Designing an antibody against the S1-like domain of C146.08c

The binder covers a patch of strands and neighbouring loops on the S1-like domain of Schizosaccharomyces pombe protein C146.08c. On this surface, hydrophobic side chains lie among charged and polar ones.

Target sequence: SFDPPARLEKDQVVAKVVQLKGSALFMVVENNGQELLVEMPPKYRNKIWVRRNGFVIVDKSEFLEKDNKIDGTILYV

Starting antibody Fv: VH: QVQLVQSGAEVKKPGASVKVSCKAFGYSYTSIEIHWVRQAPGQGLEWVGWILFNSGNIRYAQKFQGRVTMTRDTSISTAYMELSRLRSDDTAVYYCARLAYTLGRVLVSWGQGTMVTVSS VL: DIQMTQSPSSVSASVGDRVTIACQASQYIDDDLNWYQQRPGKAPQLLIYKASSLESGVPSRFSGSGSGTDFTLTINSLQPEDFATYYCQQEYDDTVTFGGGTKLEIK

In silico complex, binder last:
């Protein structure tokens, strides 16, 4: 099981899952209203379930540039 | 604020194809979900499908499977809808619209529409 | 696909009248129902989201209600600018389905 972090790192955010988009992609929304397209890492596929209206911690640190295909990856559920 | 500007009106013959563009402005980064909706003269709104701008993922309405292709060019912030094997009942205004998730799933930023006329 | 049935297809009314428009889903959609107004020659504009929540800037004479399969849009004390076509739209699944529209005409 995961141990959630005591504090969020820079560029880690909590977001609500609002839609499953297939291919391990999810649309999530931060509390400030920002919409993010995020990916479940391959190592967790079929092992961890992400549910609509659930909350996830997202790492944006590698995805801050305009031309990325996604906005972040799911770190914790 | 996202603004959507579409390509100009098209006149086509039956059997041809049409490709409508939708350029997004005020978009800084992050994914944007673009929907295409058409409206025949005097008729209601009909959903054609969506494309996730950054990833390129798509979903088409069943009615248009096999005839519609949605693409995008991220370098110029433009989404495209191509409809092939046109027939007269494809005559319609074609809208692009952004789906927002913050209020629910609502179509909030609409392009001005592109009239496509199919006549022999 | 979720089918949305909208009634009536048209209604004639006078300024000051109260008008009610119905929308029925072919399956349960909770409160995942939006309403749009479309003026002639213009793109649709959001009026109501999540069945009953007014979009910013929408006059309070508009109201929405319902859940499950049966939804209504009510316009109290019609104004001249309200003569337009109204559409419901489901947002329950990852597709979009519109009702057939209701054209509100001046009597």
């Amino acid at each position: 099981s995961f141990d959630p972090p005591a504090r969020l790192e820079k560029d880690q955010v909590v977001a609500k899952v609002v839609q499953l988009k297939g291919s391990a992609l999810f649309m999530v929304v931060e509390n400030n209203g920002q919409e993010l397209l995020v990916e479940m890492p391959p190592k967790y596929r079929n092992k961890i379930w992400v549910r609509r209206n659930g909350f996830v911690i997202v790492d944006k640190s590698e995805f801050l540039e305009k031309d990325n295909k996604i906005d972040g990856t799911i770190l914790y559920v | 604020q996202v603004q959507l500007v579409q390509s100009g009106a098209e006149v086509k013959k039956p059997g041809a194809s049409v490709k409508v563009s939708c350029k997004a402005f005020g978009y800084s980064y992050t994914s944007i979900e673009i929907h295409w909706v058409r409206q025949a003269p005097g008729q209601g709104l009909e959903w054609v499908g969506w494309i996730l701008f950054n990833s390129g993922n798509i979903r088409y309405a069943q009615k248009f499977q096999g005839r519609v292709t949605m693409t995008r060019d991220t370098s110029i912030s433009t989404a495209y809808m191509e409809l092939s094997r046109l027939r007269s009942d494809d005559t319609a205004v074609y809208y692009c619209a952004r789906l927002a998730y913050t209020l629910g799933r609502v179509l909030v930023s609409w392009g001005q529409g592109t009239m496509v006329t199919v006549s022999s | 696909d979720i089918q949305m049935t909208q009634s009536p297809s048209s209604v004639s009314a006078s300024v000051g009248d109260r008008v009610t428009i119905a929308c029925q889903a072919s399956q349960y959609i909770d409160d995942d129902l939006n309403w749009y107004q479309q003026r002639p020659g213009k793109a649709p504009q959001l009026l109501i989201y999540k069945a009953s929540s007014l979009e910013s800037g929408v006059p309070s004479r508009f109201s929405g209600s319902g859940s499950g399969t049966d939804f209504t849009l009510t316009i109290n004390s019609l104004q001249p600018e309200d003569f337009a076509t109204y559409y419901c739209q489901q947002e329950y699944d990852d597709t979009v389905t519109f009702g057939g529209g209701t054209k509100l005409e001046i009597k």

Every structure and every effect on binding described here is a computational prediction, not a measurement. Residues are numbered sequentially along each chain, not by an antibody scheme.

At the start, heavy-chain Glu33, Trp50 and Leu52 surround target Lys21, heavy-chain Arg98 pairs with target Glu35, and heavy-chain Tyr101 lies across the strands. Each round makes replacements in the reference, the best design so far, and is compared with it.

1. Q: What do heavy-chain p.Thr30Ile, p.Trp50Phe and p.Tyr101Arg do together? A: They are predicted to be strongly deleterious and are dropped. In the reference, Thr30 only grazes the target, Trp50 rests against target Lys21, and Tyr101 covers target Val18, Gln19, Met27 and Glu35 while hydrogen-bonding to Lys21. The variant cannot be placed reliably. Losing the tyrosine ring is a plausible cause, but no replacement is isolated.

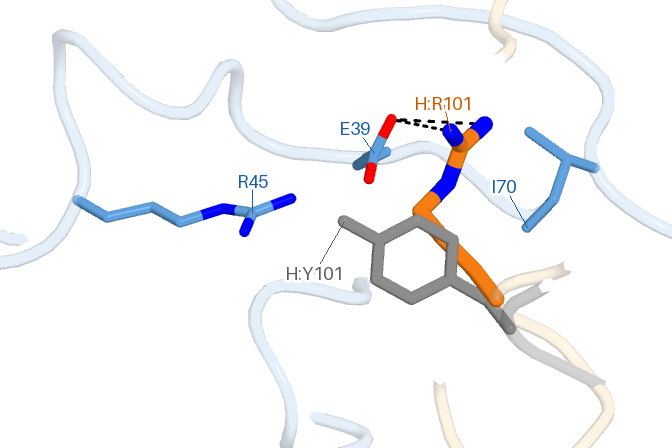
Heavy-chain p.Tyr101Arg, with the old binder laid onto the new pose, shows the old side chain in gray, the new in orange, and target Glu39, Arg45 and Ile70 in blue. These views use one predicted model apiece and draw its polar contacts as dashes; the description keeps to bonds found in a majority of the models.

2. Q: How does heavy-chain p.Leu52Glu fare? A: The variant is predicted to bind far worse, so the reference stands. Leu52 sits against target Lys21 and Leu37, whereas glutamate yields no trustworthy binding geometry. An acid could in principle pair with the lysine, but this spot probably needs nonpolar contact with its hydrocarbon stem and the nearby leucine.

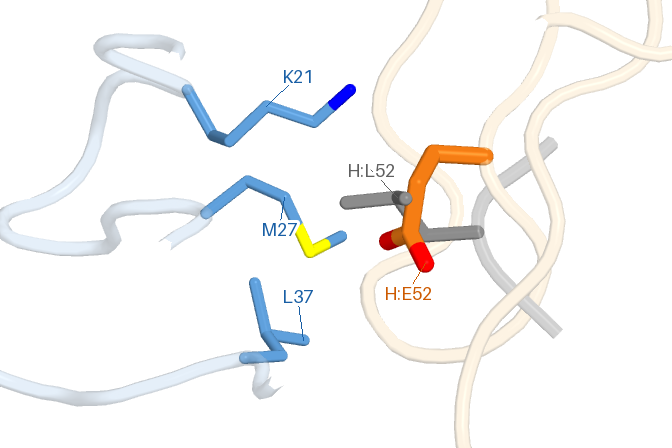
Heavy-chain p.Leu52Glu is shown with target Lys21, Met27 and Leu37.

3. Q: What follows from heavy-chain p.Ser55Val? A: It is predicted to be beneficial and enters the reference. Serine only brushes target Leu25, Leu37 and Lys69, while valine settles against the latter two. The added hydrophobic contact likely outweighs any repulsion from heavy-chain Arg72, now close to target Lys69.

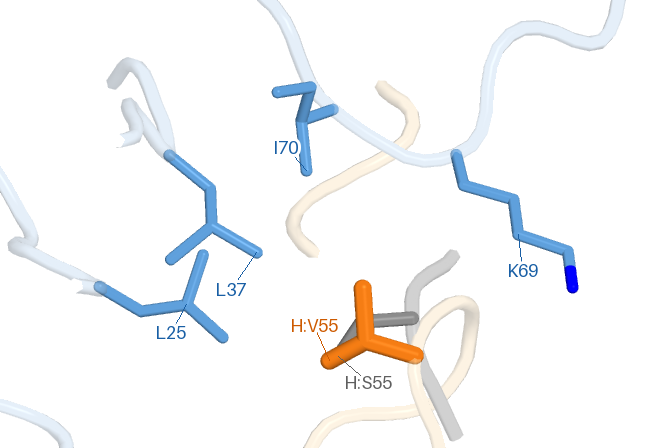
Heavy-chain p.Ser55Val appears with target Leu25, Leu37, Lys69 and Ile70.

4. Q: What is the effect of heavy-chain p.Thr30Tyr? A: It is predicted to be neutral and is not kept. Threonine hydrogen-bonds to target Asp71; tyrosine instead lies along the target loop from Lys66 to Lys69 and bonds to its backbone. Other contacts shift too, with heavy-chain Ser31 leaving target Leu37 and heavy-chain Asn54 leaving target Lys69, so gains and losses may cancel.

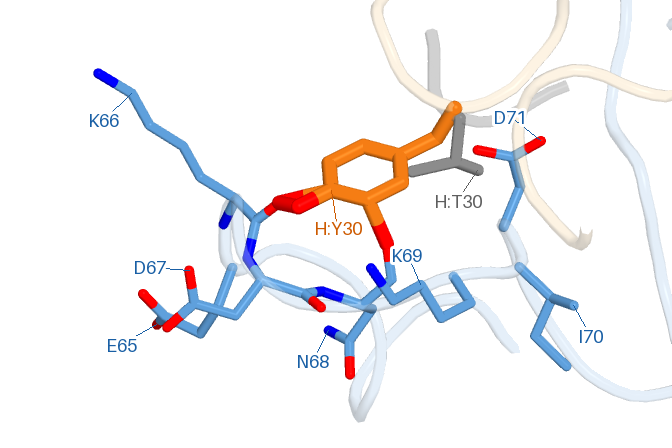
Heavy-chain p.Thr30Tyr is drawn beside target residues Glu65 through Asp71.

5. Q: What about heavy-chain p.Glu33Asp and p.Thr102Ser with light-chain p.Glu91Thr? A: Predicted binding is about the same, and the reference stays. Asp33 preserves the salt bridge to target Lys21. Ser102 still touches target Gly33 but trades packing against Glu35 for a backbone hydrogen bond. Position 91 skims target Arg52 either way, while light-chain Asp94 loses its contacts with target Gln19 and Lys21.

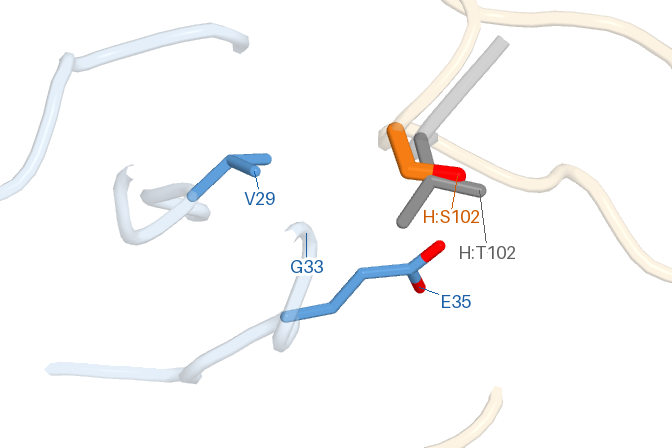
Heavy-chain p.Thr102Ser is shown with target Val29, Gly33 and Glu35.

6. Q: How do heavy-chain p.Glu33Asp, p.Leu99Met and p.Thr102Ser combine? A: This design is predicted to bind slightly better, and all three carry forward. Asp33 keeps the bridge to target Lys21, Ser102 stays against Gly33 but no longer Glu35, and Met99 adds a faint touch on Gln19. Heavy-chain Asn57 gains a hydrogen bond to the target Lys21 backbone, while light-chain Asp94 again loses its contacts. Both heavy-chain 99 and light-chain 91 differ from round 5, so methionine cannot take sole credit.

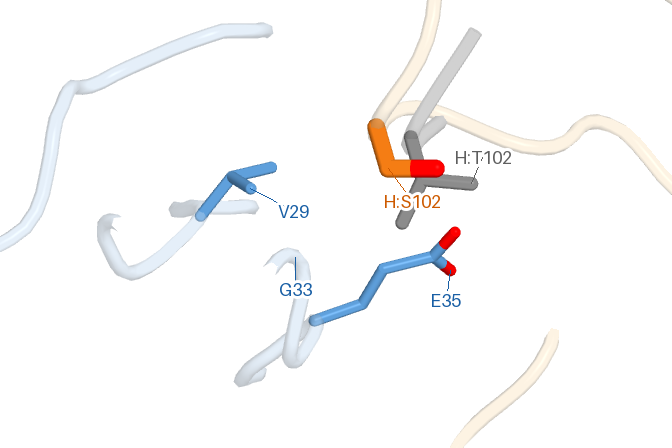
Target Val29, Gly33 and Glu35 are drawn around heavy-chain p.Thr102Ser.

7. Q: What happens with heavy-chain p.Arg105Leu and light-chain p.Glu91Thr? A: The pair is predicted to be neutral and is set aside. Leu105 keeps the contact with target Gln19 and removes a positive charge near target Arg52. Thr91 makes a backbone hydrogen bond to that arginine, which glutamate scarcely reaches. Heavy-chain Asn57 loses its bond to target Lys21, perhaps offsetting these gains.

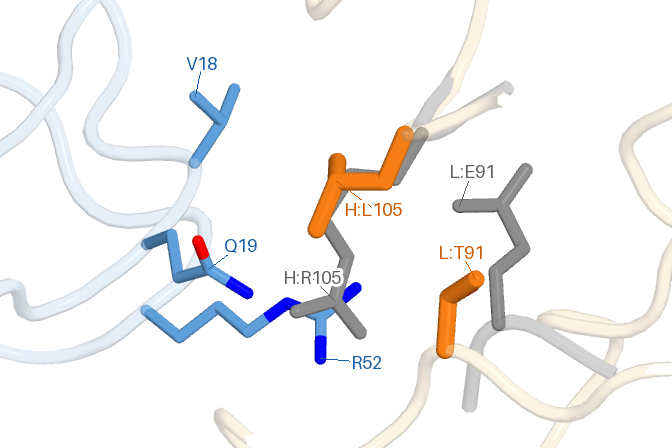
Heavy-chain p.Arg105Leu and light-chain p.Glu91Thr appear with target Val18, Gln19 and Arg52.

8. Q: What comes of heavy-chain p.Leu52Met and p.Ala100Arg with light-chain p.Glu91Asp? A: Far worse binding is predicted, and none is retained. In the reference, Leu52 lies against target Lys21 and Leu37, while Ala100 and Glu91 hardly reach the target. The variant has no dependable pose. Disturbed packing at 52 or crowding at 100 could be responsible, but this round cannot separate the replacements.

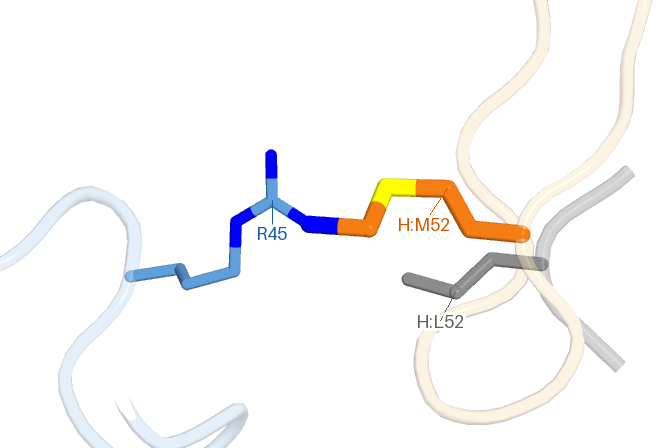
Heavy-chain p.Leu52Met is shown with target Arg45, the old binder laid onto the new pose.

9. Q: How do heavy-chain p.Ala100Arg and p.Arg105Leu fare together? A: They are predicted to be strongly deleterious, leaving the reference unchanged. Beforehand, Ala100 grazes target Glu35 and Arg105 rests on target Gln19; afterwards, the complex is too uncertain to read. Since Leu105 is tolerated in round 7, suspicion falls on the bulky Arg100 in this background.

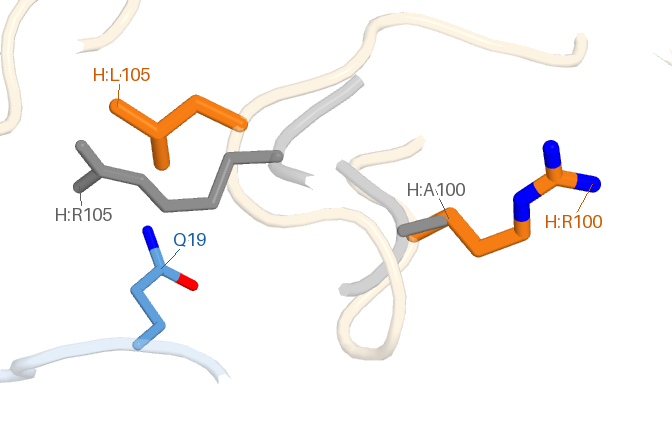
Heavy-chain p.Arg105Leu and p.Ala100Arg are shown with target Gln19, the old binder laid onto the new pose.

10. Q: What does heavy-chain p.Asn54Val do? A: The variant is predicted to bind worse, so asparagine stays. Both side chains lie against target Lys69, and the contacts do not explain the difference. Asparagine may suit the shape of this loop better than a beta-branched residue does.

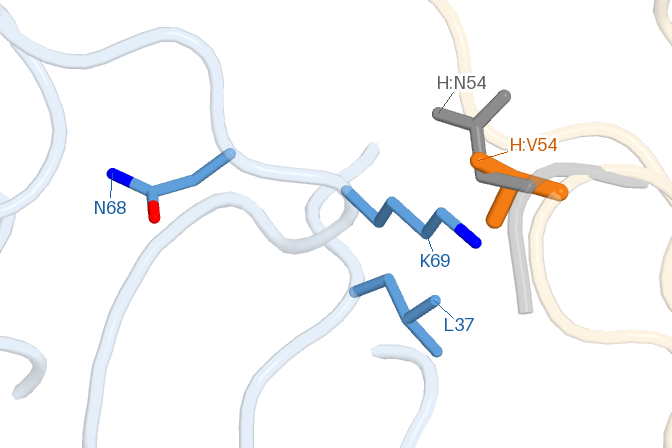
Heavy-chain p.Asn54Val appears with target Leu37, Asn68 and Lys69.

11. Q: What results from heavy-chain p.Ser28Thr and p.Arg105Leu? A: Predicted binding is essentially unchanged, and neither is adopted. Position 28 makes no lasting target contact with either side chain. Leu105 touches target Gln19 and Arg52 without arginine's like charge, yet that brings no net benefit in this pairing.

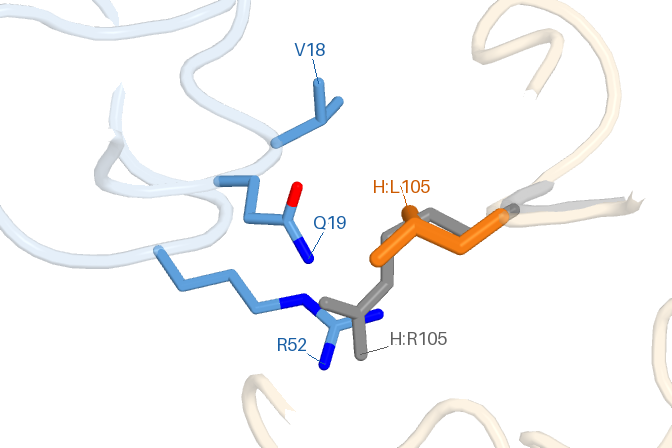
Heavy-chain p.Arg105Leu is drawn with target Val18, Gln19 and Arg52.

12. Q: What about heavy-chain p.Ala100Arg with light-chain p.Glu91Thr? A: The pair is predicted to be beneficial and joins the reference. Both positions remain at the fringe of the interface, 100 near target Glu35, and 91 near Arg52 and now Gln19. Elsewhere, heavy-chain Ser31 and Ser102 gain packing against target Leu36 and Glu35 respectively, and heavy-chain Arg105 bonds to the target Val18 backbone. The effect is probably indirect. Rounds 8 and 9 both combine Arg100 with an acid at light-chain 91, suggesting that it depends on threonine there.

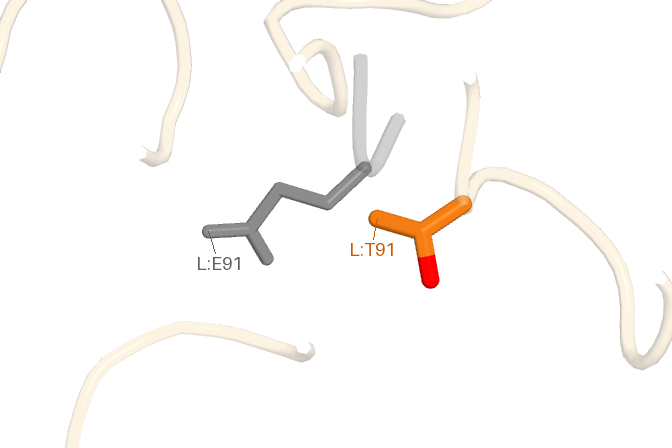
Light-chain p.Glu91Thr is shown with no target residue close enough to draw.

13. Q: How does heavy-chain p.Leu52Val fare with light-chain p.Asp93Lys and p.Asp94Trp? A: The design is predicted to bind far worse and is discarded. Val52 keeps leucine's contact with target Lys21 and also meets Leu37. Lys93 loses aspartate's faint contacts, and Trp94, like the residue it replaces, only skims target Gln19. These shifts do not explain so large a drop, though removing two acids near target Lys21 and Arg52 may spoil the charge match.

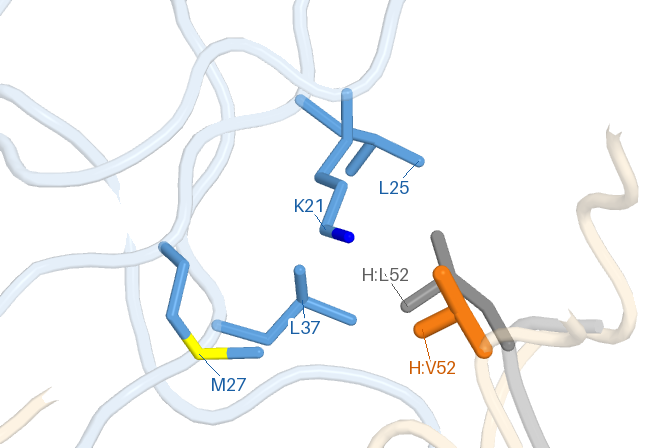
Heavy-chain p.Leu52Val appears with target Lys21, Leu25, Met27 and Leu37.

14. Q: What is the effect of the heavy-chain reversion p.Ser102Thr? A: It is predicted to be slightly deleterious, so serine remains. Threonine adds hydrogen bonds to target Gly33 and Glu35 but gives up packing against Glu35, and heavy-chain Ser31 loses contact with target Leu36. The extra methyl group may unsettle the surrounding fit more than the new bonds repay.

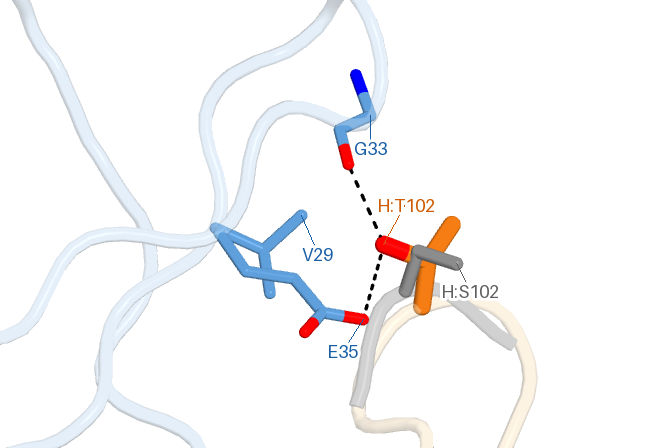
Heavy-chain p.Ser102Thr is shown with target Val29, Gly33 and Glu35.

15. Q: What does heavy-chain p.Arg105Leu do alone? A: Slightly better binding is predicted, and it is kept. Leucine gives up arginine's hydrogen bonds to target Val18 and Gln19 but rests against both, and it removes the like charge beside target Arg52. Heavy-chain Tyr101 and the backbone of light-chain Asp93 now bond to target Gln19, which may compensate. Given rounds 7, 9 and 11, the benefit appears to depend on the surrounding residues.

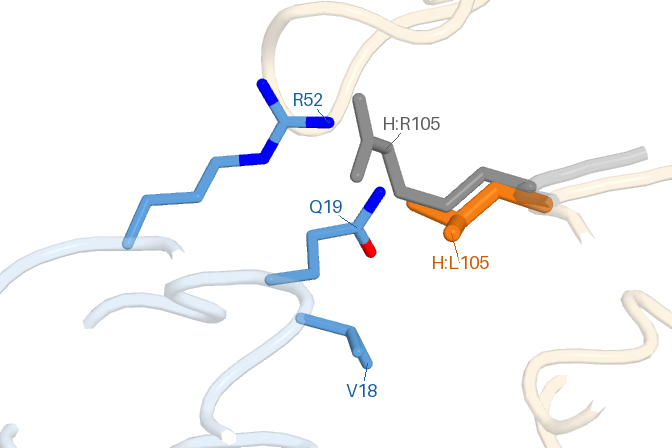
Target Val18, Gln19 and Arg52 are drawn around heavy-chain p.Arg105Leu.

The best design comes from round 15 and carries heavy-chain p.Glu33Asp, p.Ser55Val, p.Leu99Met, p.Ala100Arg, p.Thr102Ser and p.Arg105Leu, plus light-chain p.Glu91Thr. It is predicted to bind far better than the start, with moderate confidence in the modelled interface.

Final sequence: VH: QVQLVQSGAEVKKPGASVKVSCKAFGYSYTSIDIHWVRQAPGQGLEWVGWILFNVGNIRYAQKFQGRVTMTRDTSISTAYMELSRLRSDDTAVYYCARMRYSLGLVLVSWGQGTMVTVSS VL: DIQMTQSPSSVSASVGDRVTIACQASQYIDDDLNWYQQRPGKAPQLLIYKASSLESGVPSRFSGSGSGTDFTLTINSLQPEDFATYYCQQTYDDTVTFGGGTKLEIK

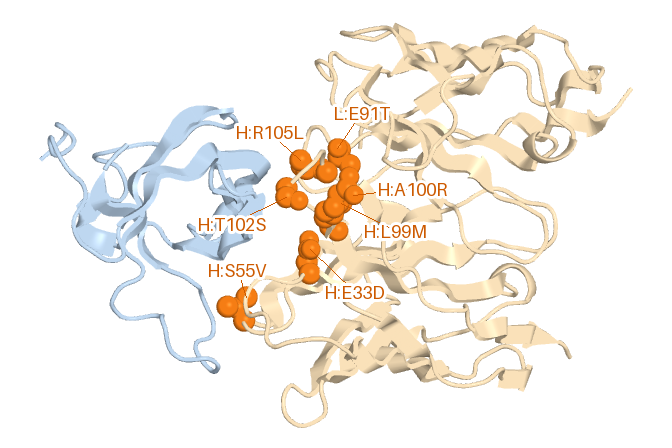
The whole final complex shows the target in pale blue, the binder in pale orange, and side chains that differ from the start as orange spheres.

The predictions favor an interface carried mainly by the heavy chain. On that chain, an acid at 33 pairs with target Lys21, flanked by Trp50 and Leu52, while Arg98 pairs with target Glu35 and aromatic Tyr101 spans the strands. They also favor aliphatic side chains at heavy-chain 55, against target Leu37 and Lys69, and more mildly at 105, against target Val18 and Gln19. Heavy-chain 54 prefers asparagine to valine, and 102 slightly prefers serine to threonine. Light-chain Asp32, Tyr92 and Asp93 supply polar contacts to target Arg52 and Gln19.

The predictions argue against an acid at heavy-chain 52 and, less certainly because the replacements come in groups, against exchanging heavy-chain Tyr101 for arginine, removing light-chain Asp93 and Asp94, or introducing heavy-chain Arg100 without light-chain Thr91.